Supplementary Note: Stepwise mutation of a minibinder against a DUF2150 family protein

An aspartate on a target helix stands at the center of this site, within reach of both a tyrosine and an arginine of the starting binder. The target is a DUF2150 family protein from Archaeoglobi, and the sequence used may be one domain of it. The binder is a 67-residue minibinder. All structures and all effects on binding described here were computed, and are best read as reasonable guesses, not measurements.

Target sequence: MEFYSQSRFSNWVNKIAETELDEDNPETFAVFDQMLEDVIIACLSIIRAVKEREIRKADAVKEVEKILGLIPNHDFGDELKNELFQFTLESIKAVLLSFRLYFEGKISKKSFEALLKDALKKEQSGDYEGSLNAVAQMGAKVIKGEQLPELDIPEDSAVISWIDGIDAISSVLELSKIDAPTE

Starting binder sequence: MIRYKSLFDSSKRFIARFVYFLYSKYVSRNPGELKEIVEKFEKAMEKGDLKAMLEAFKALIRALFKK

In silico complex, binder last:
């Protein structure tokens, strides 16, 4: 079973390429958020498949790692598109790493504020991989059901794109509860 | 410091995402103008004033990419 393919990523790249961004029509920017949400929905399908015993947790980890390896890159020839695309790709990376930690059972007991502090400290020391991993630990807590609090992020910090990814997980989960019947 | 707030309205969530992203990346380039724009955005968000939020977003895009 394939949960997210290279062709699915390519379809988003094509859709972004075909979209004329217009700040007077903000709906033209929604495609980036839609791409992020599409990946999150696929990851929730992996959770469902594990819960229904269609696949094992170890298989879910492999599926997430496969999707991570498929994340595209593209130059649209437009500075605004390129900036928002790269932001979106970083959000997607943080999302996928969060689900990997969740399926591995690696759910941090640290608070969201402590994990953010870790991420910022690691960023300041140039450890961007460690910084991203700290944000992904926040994401695993969100996937488990914890509520993401308001956070104070330094103005020049790169973690904002990763936190945005975690926030998107929270948003999709809340919409699922609103649209789904009670257990 | 940027006060990041979780947003549940997915149809408008991207506005806040992009405002904070672009501000965080470019603030050192034009700190006075960009800070003013983001402050207006934050006040609009606190009041739930979507129209003012959209005007701040538009101002940010123009300041950075269009003039």
């Amino acid at each position: 079973m394939e949960f997210y393919s290279q062709s699915r990523f390519s379809n988003w790249v094509n859709k972004i390429a075909e979209t004329e961004l217009d700040e007077d029509n903000p709906e033209t920017f929604a495609v980036f958020d839609q791409m992020l949400e599409d990946v999150i929905i696929a990851c929730l399908s992996i959770i469902r498949a594990v819960k229904e015993r269609e696949i094992r947790k170890a298989d879910a980890v492999k599926e997430v790692e496969k999707i991570l390896g498929l994340i595209p890159n593209h130059d649209f020839g437009d500075e605004l598109k390129n900036e928002l695309f790269q932001f979106t790709l970083e959000s997607i990376k943080a999302v996928l790493l969060s689900f990997r930690l969740y399926f591995e059972g690696k759910i941090s007991k640290k608070s969201f504020e402590a994990l953010l502090k870790d991420a910022l400290k690691k960023e300041q020391s140039g450890d961007y991989e460690g910084s991203l991993n700290a944000v992904a630990q926040m994401g695993a807590k969100v996937i488990k059901g914890e509520q993401l609090p308001e956070l104070d992020i330094p103005e020049d910090s790169a973690v904002i794109s990763w936190i945005d990814g975690i926030d998107a997980i929270s948003s999709v989960l809340e919409l699922s509860k609103i649209d789904a019947p009670t257990e | 410091m940027i006060r990041y707030k979780s947003l549940f309205d997915s149809s408008k969530r991207f506005i806040a995402r992009f405002v904070y992203f672009l501000y965080s990346k470019y603030v050192s380039r034009n700190p006075g103008e960009l800070k003013e724009i983001v402050e207006k955005f934050e006040k609009a968000m606190e009041k739930g004033d979507l129209k003012a939020m959209l005007e701040a977003f538009k101002a940010l895009i123009r300041a950075l990419f269009k003039k």

The aspartate is target Asp164. Around it the target offered three kinds of surface: a greasy helical patch (Pro26, Phe29, Phe32, Leu80, Leu84, Phe87), a scatter of acids (Glu23, Asp24, Asp33, Glu83, Asp167) and a strand, Leu151 to Ile153. In the starting model, the binder's first strand paired with the target strand, helix 1 crossed the greasy patch and its acids, and helix 3 covered Pro26, Leu80 and the acidic loop at Glu23 and Asp24. Each step below was compared with the current lead, at first the starting design.

Step 1. The mutations were Ser6Ala, in a loop, and Tyr26Glu, on helix 1. Ser6 had hydrogen-bonded to target Asp167; Tyr26 had rested on target Glu83 and hydrogen-bonded to it. The pair was predicted to weaken binding, and the current lead was kept. Ala6 made only slight contact with Asp167, Glu26 held no lasting contact, and Phe65 also lost Glu83. A likely reason is that Glu26 put a negative charge near an acid, though the two mutations were not separated.

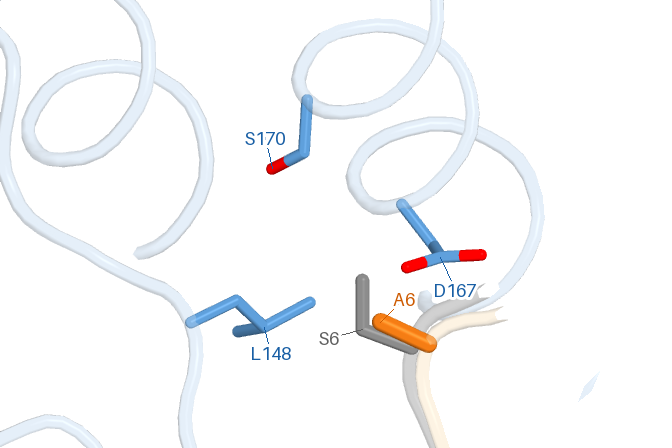
Close-up of Ser6Ala with target residues Leu148, Asp167 and Ser170; the old side chain is gray, the new one orange and the target blue. Here and below, any dashes link polar atoms that lie close in one sampled model; some don't hold up in repeat predictions, and the text doesn't count them.

Step 2. Two strand residues were changed together, Ile2Asn and Tyr4Phe. Ile2 had paired through its backbone with target Ile153 and lain against Glu155. Tyr4 had paired with Leu151, covered Ile153, Ile160 and Ile163, and hydrogen-bonded to Asp164. The double mutant ranked lower, so neither mutation was carried forward. Both backbone pairings disappeared: Asn2 only grazed the target and Phe4 had no steady contact. Polar Asn2 may have suited this edge less well than Ile2, but the pair leaves the cause open.

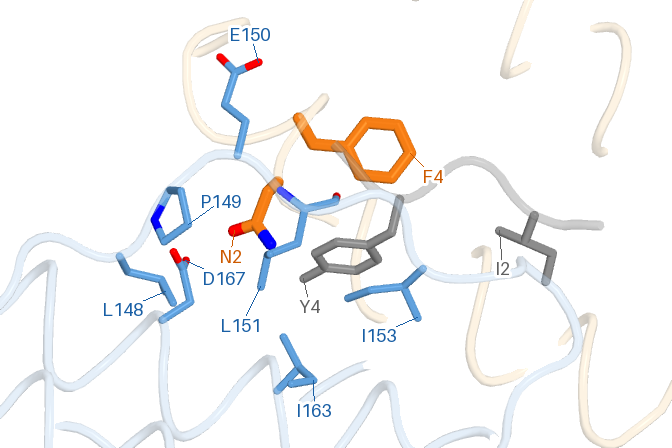
Close-up of Ile2Asn and Tyr4Phe, with the old binder laid onto the new pose, near target residues Leu151, Ile153 and Asp167.

Step 3. Leu7Arg, in a loop, was combined with Arg17His, on helix 1. Leu7 had only grazed target Asp167 and Ser171, whereas Arg17 had formed salt bridges with Asp33 and Asp164 and rested on Phe87. Predicted binding was essentially unchanged, and the current lead stood. Arg7 gained salt bridges with Asp33, Asp164 and Asp167, while His17 kept Phe87 and a hydrogen bond to Asp164. The new positive charge at 7 may have offset what was lost at 17.

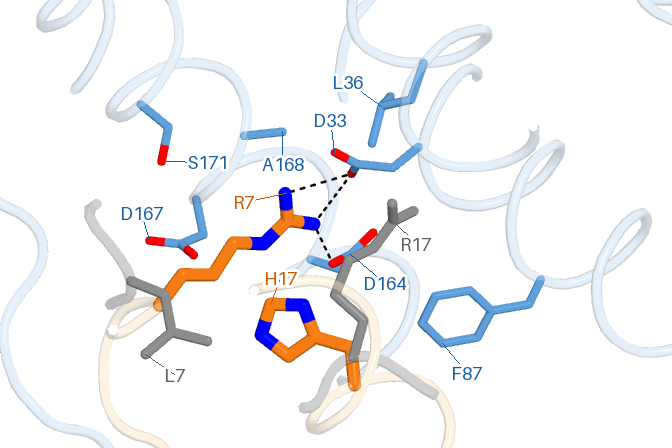
Close-up of Leu7Arg and Arg17His with target residues Asp33, Phe87, Asp164 and Asp167.

Step 4. On helix 1, the mutations were Phe14Ile and Tyr20Phe. Phe14 had covered target Pro26, Phe29 and Ala30, and Tyr20 had lain against Ile160. The change was predicted to be harmless but no improvement, and it was not adopted. Ile14 kept Phe29 and Ala30 but not Pro26, and Phe20 made weaker contact with Ile160. Both replacements remained nonpolar, which may be why little changed.

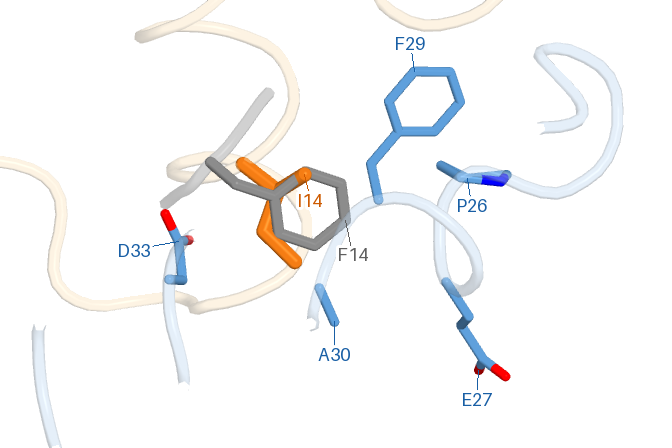
Close-up of Phe14Ile with target residues Pro26, Phe29, Ala30 and Asp33.

Step 5. Leu22Glu, on helix 1, was paired with Ile61Pro, on helix 3. Leu22 had made slight contact with target Leu84; Ile61 had rested on Leu80 and Glu23. The double mutant underperformed in silico by a wide margin, and the current lead was retained. No trustworthy placement of the binder emerged, so new contacts cannot be described. Proline commonly disrupts helices, and Glu22 brought charge to a greasy area; either could have contributed.

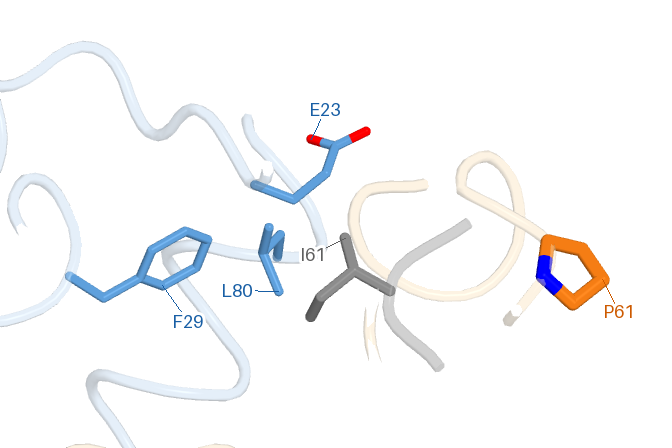
Close-up of Ile61Pro, with the variant laid onto the earlier design's pose, near target residues Glu23, Phe29 and Leu80.

Step 6. Ile2Arg, on the strand, came with Ile61Glu, on helix 3. Ile2 had paired with target Ile153 and touched Glu155, and Ile61 had covered Leu80 and Glu23. Together they were predicted to be harmful, and the current lead did not change. Arg2 kept the backbone pairing but lost Glu155, while Glu61 sat close to Glu23. Repulsion between those two acids is a plausible reason, although Arg2 was never tested apart from it.

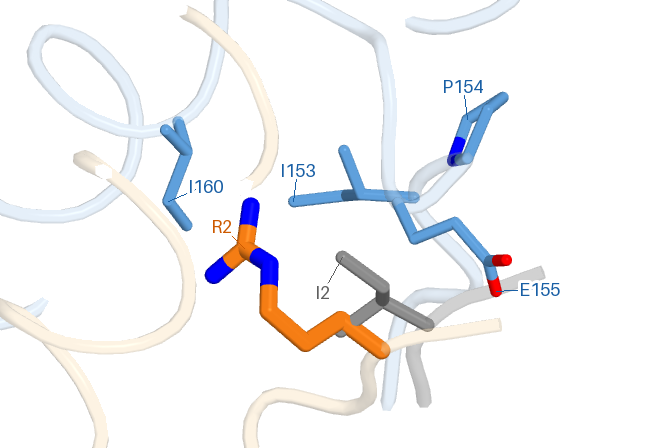
Close-up of Ile2Arg with target residues Ile153, Pro154, Glu155 and Ile160.

Step 7. Tyr4Arg was tried alone. Tyr4 had paired with target Leu151, lain over Ile153, Ile160 and Ile163, and hydrogen-bonded to Asp164. The mutant ranked about level with the current lead and was not carried forward. This was surprising, because Arg4 had no steady target contact, and Ser6, Phe8 and Tyr20 each lost one as well. The contacts do not explain the tolerance; they suggest only that Tyr4 mattered less than its many neighbors implied.

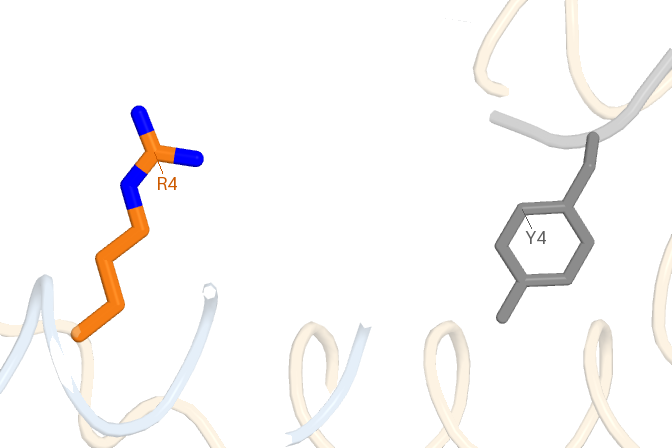
Close-up of Tyr4Arg, with the old binder laid onto the new pose; no target residue is close enough to be drawn.

Step 8. Two helix 1 residues were changed, Phe14Leu and Tyr20Arg. Phe14 had covered target Pro26, Phe29 and Ala30, and Tyr20 had rested on Ile160. This pair outperformed the current lead in silico and replaced it, so both mutations were carried forward. Leu14 gave up Pro26 but reached Asp33 while keeping Phe29 and Ala30; Arg20 only grazed Ile160, and Tyr4 now touched Asp164. The smaller Leu14 may have fitted better, but this step could not divide the credit.

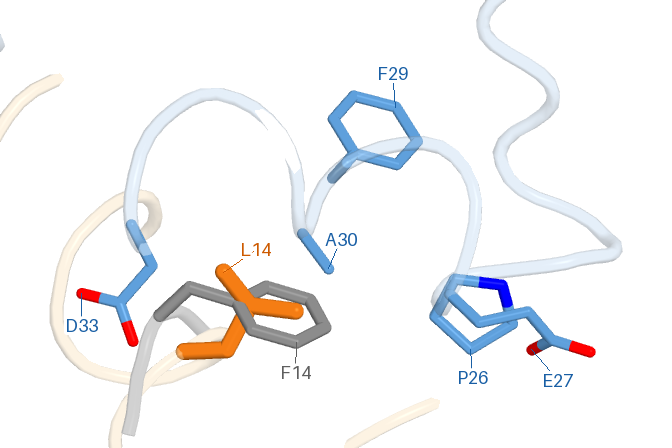
Close-up of Phe14Leu with target residues Pro26, Phe29, Ala30 and Asp33.

Step 9. Phe8Leu, in a loop, was joined by Tyr23Phe, on helix 1. Phe8 had rested on target Ser171 and Glu174, and Tyr23 had both covered Glu155 and hydrogen-bonded to it. No real difference in binding was predicted, and the current lead stayed in place. Leu8 kept Glu174, and Phe23 kept Glu155 without the hydrogen bond. Lys35 gained a salt bridge with Glu155, which may have balanced that loss, while Arg17 lost its salt bridge with Asp164.

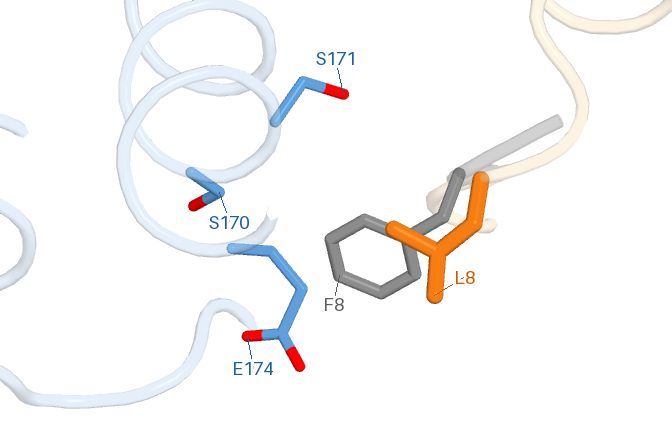
Close-up of Phe8Leu with target residues Ser170, Ser171 and Glu174.

Step 10. Leu14Ile and Ser24Thr were made together on helix 1. Leu14 had covered target Phe29, Ala30 and Asp33, and Ser24 had sat lightly beside Glu155, Asp156, Ser157 and Ile160. The pair ranked lower, and Leu14 and Ser24 were kept. Ile14 touched the same residues as Leu14, and Thr24 pressed on Glu155 and Ile160. The bulkier Thr24 may have fitted less well, but the contacts do not settle which mutation was at fault.

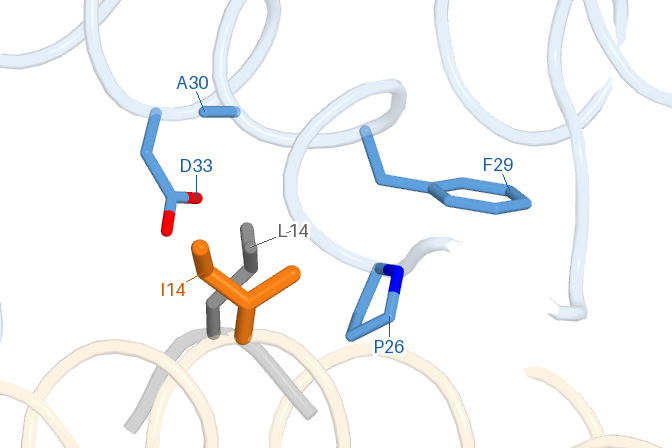
Close-up of Leu14Ile with target residues Pro26, Phe29, Ala30 and Asp33.

Step 11. Phe21Tyr was a single mutation on helix 1. Phe21 had lain against target Glu83, Leu84 and Phe87. It was predicted to strengthen binding by a large margin and became part of the current lead. Tyr21 kept Glu83 and Phe87 and added a hydrogen bond to Glu83. The likely reason is that tyrosine kept the aromatic ring while giving the acid a polar partner. Met1 and Ser24 also gained hydrogen bonds, to Glu155 and to the backbone of Asp156, while Tyr23 lost its own to Glu155.

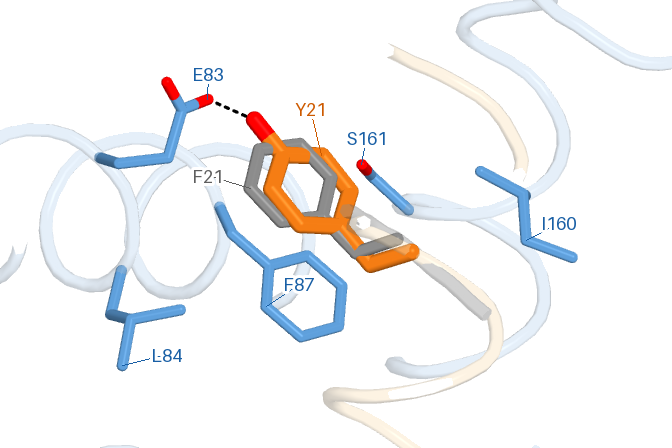
Close-up of Phe21Tyr with target residues Glu83, Leu84, Phe87 and Ile160.

Step 12. Arg17Gln, on helix 1, was combined with Phe65His, on helix 3. Arg17 had formed salt bridges with target Asp33 and Asp164 and covered Phe87; Phe65 had rested on Glu79, Leu80 and Glu83. The double mutant ranked far lower, and the current lead was preserved. The binder could not be placed reliably, so no new contacts can be listed. Losing Arg17's charge beside two acids is a plausible contributor, but Phe65His may share the blame.

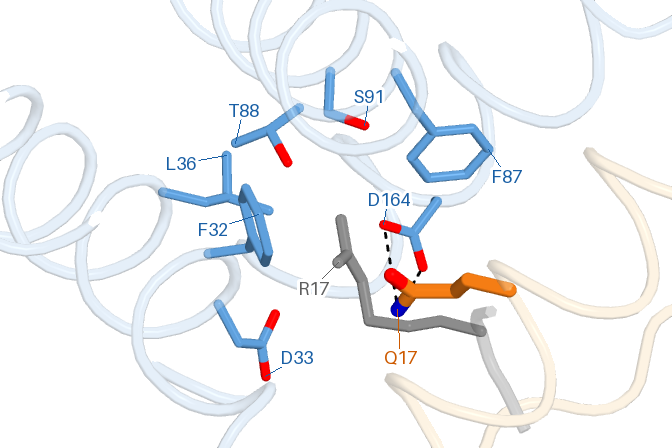
Close-up of Arg17Gln with target residues Asp33, Phe87 and Asp164.

Step 13. Ile61Met was tested alone on helix 3. Ile61 had rested on target Leu80 and Glu23. The mutation was predicted to be strongly harmful, and Ile61 was kept. Met61 still touched Leu80 but not Glu23, and neighboring Arg62 lost its salt bridge with Glu23. Since methionine is also nonpolar, greasiness alone was evidently not enough; side-chain shape may have mattered.

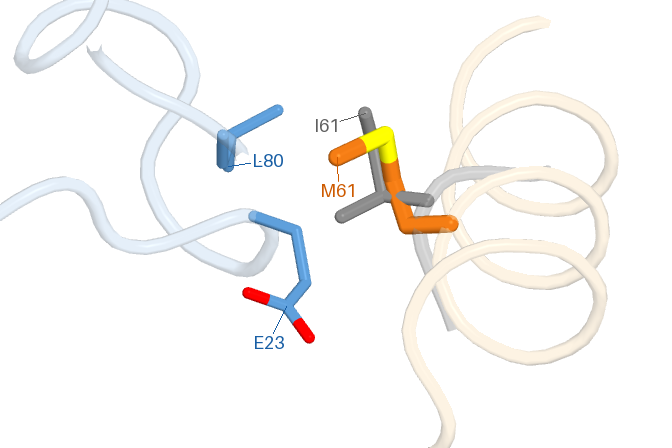
Close-up of Ile61Met with target residues Glu23 and Leu80.

Step 14. Lys58Met, also on helix 3, was a single mutation. Lys58 had lain along target Glu23 and Asp24 and formed a salt bridge with Asp24. It underperformed badly in silico, and Lys58 stayed in the current lead. Met58 touched the same two acids but could not form the salt bridge, and the loss of positive charge is the likely reason. Ser24 also lost its backbone pairing with Asp156, and a new salt bridge from Arg13 to Asp33 did not make up the difference.

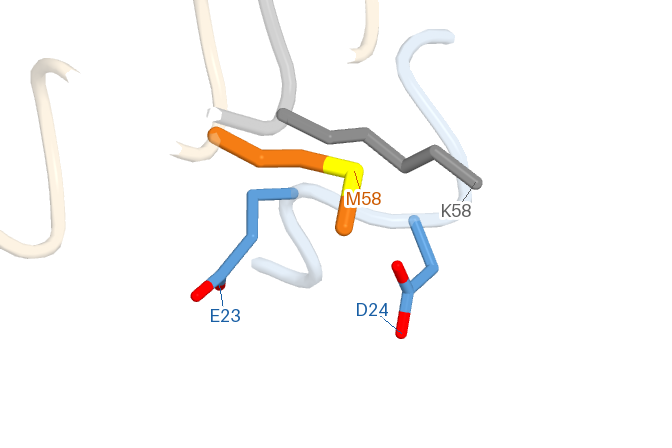
Close-up of Lys58Met with target residues Glu23 and Asp24.

Step 15. Val38Phe, on helix 2, was paired with Leu54Val, on helix 3. Val38 had no steady target contact, and Leu54 had rested on target Pro26. The pair was predicted to be helpful, and both mutations entered the current lead. Phe38 still stood clear of the target and Val54 still covered Pro26, which Ile15 now touched too. These small changes do not explain the gain, nor show which mutation produced it.

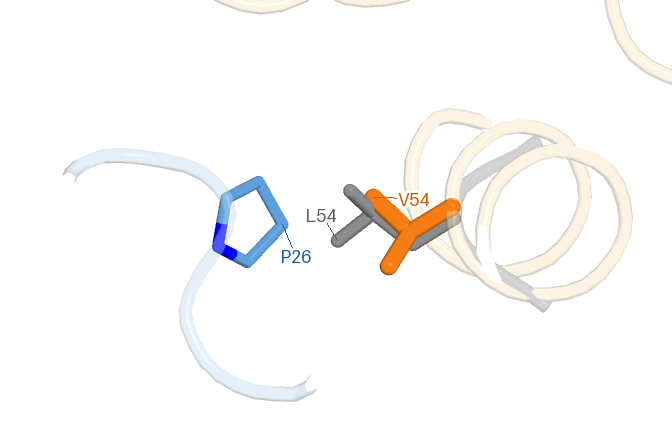
Close-up of Leu54Val with target residue Pro26.

Step 16. Ser24Lys was made alone on helix 1. Ser24 had paired through its backbone with target Asp156 and had also hydrogen-bonded to that residue's backbone through its side chain. The mutant ranked lower, so Ser24 was retained. Lys24 rested on Asp156 and Ser157 without either hydrogen bond, and Arg17 lost its salt bridge with Asp164. The larger side chain probably fitted this close spot less well, even with an acid nearby.

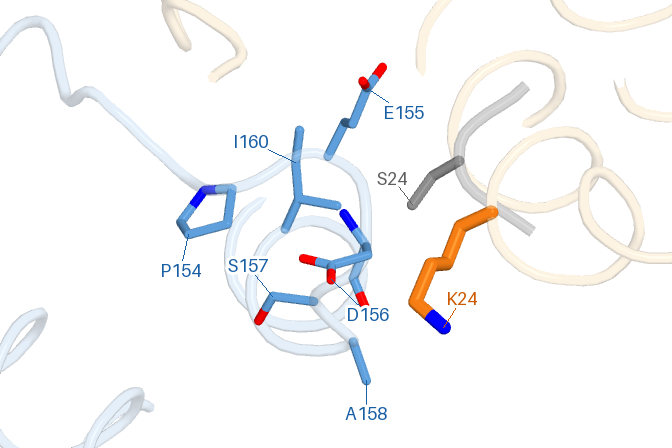
Close-up of Ser24Lys with target residues Glu155, Asp156, Ser157 and Ile160.

Step 17. Leu14Phe restored the original residue on helix 1. Leu14 had covered target Phe29, Ala30 and Asp33. The reversal was predicted to weaken binding, and Leu14 was kept. Phe14 held all three contacts and regained Pro26, but Ile15 lost Pro26, Arg17 lost its contact with Asp33 and Phe57 lost Glu23. The bulkier ring may have disturbed its neighbors, despite new salt bridges from Lys5 and Arg13.

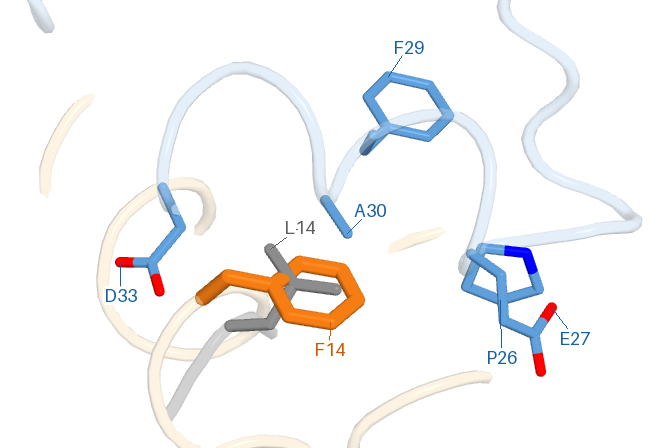
Close-up of Leu14Phe with target residues Pro26, Phe29, Ala30 and Asp33.

The best design overall was therefore the lead from step 15, carrying Phe14Leu, Tyr20Arg, Phe21Tyr, Val38Phe and Leu54Val. It was predicted to bind far better than the starting design.

Final binder sequence: MIRYKSLFDSSKRLIARFVRYLYSKYVSRNPGELKEIFEKFEKAMEKGDLKAMVEAFKALIRALFKK

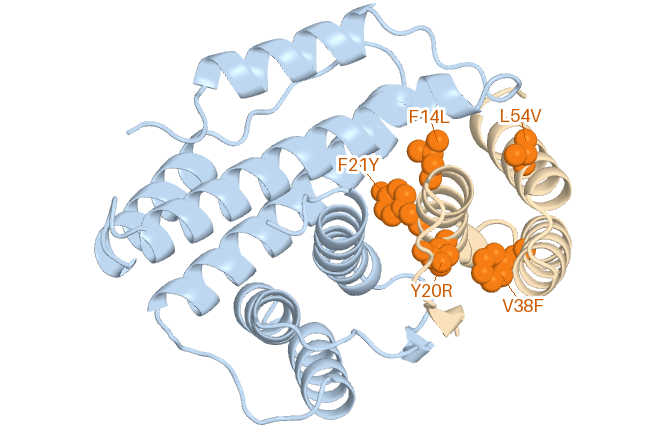
The whole final complex, with the target pale blue, the binder pale orange and the side chains that differ from the start as orange spheres.

What this target wants from a binder

The predictions favored a binder that matched the greasy patch and its acids together. The clearest case was position 21, where tyrosine covered target Phe87 and hydrogen-bonded to Glu83. At position 14, leucine was favored over phenylalanine in a direct test; isoleucine looked no better, but was only tried alongside other mutations.

On helix 3, Lys58 supplied positive charge to target Glu23 and Asp24, and a nonpolar replacement was costly. Ile61 was equally sensitive: even methionine was strongly disfavored, and proline and glutamate also fared badly in pairs. Ser24 was best left small, beside target Asp156. A positive charge at 17, facing Asp33 and Asp164, appeared useful, though its replacements were never tested alone.

Some contacts counted for less than they seemed to. Tyr4 touched many target residues, yet its loss alone was tolerated. Ile2 may matter more, but it was changed only in pairs. The benefits of Tyr20Arg, Val38Phe and Leu54Val likewise remain unassigned. The predictions advise against acids near Glu23 or Glu83, loss of positive charge beside Glu23 and Asp24, and extra bulk at positions 14 and 24.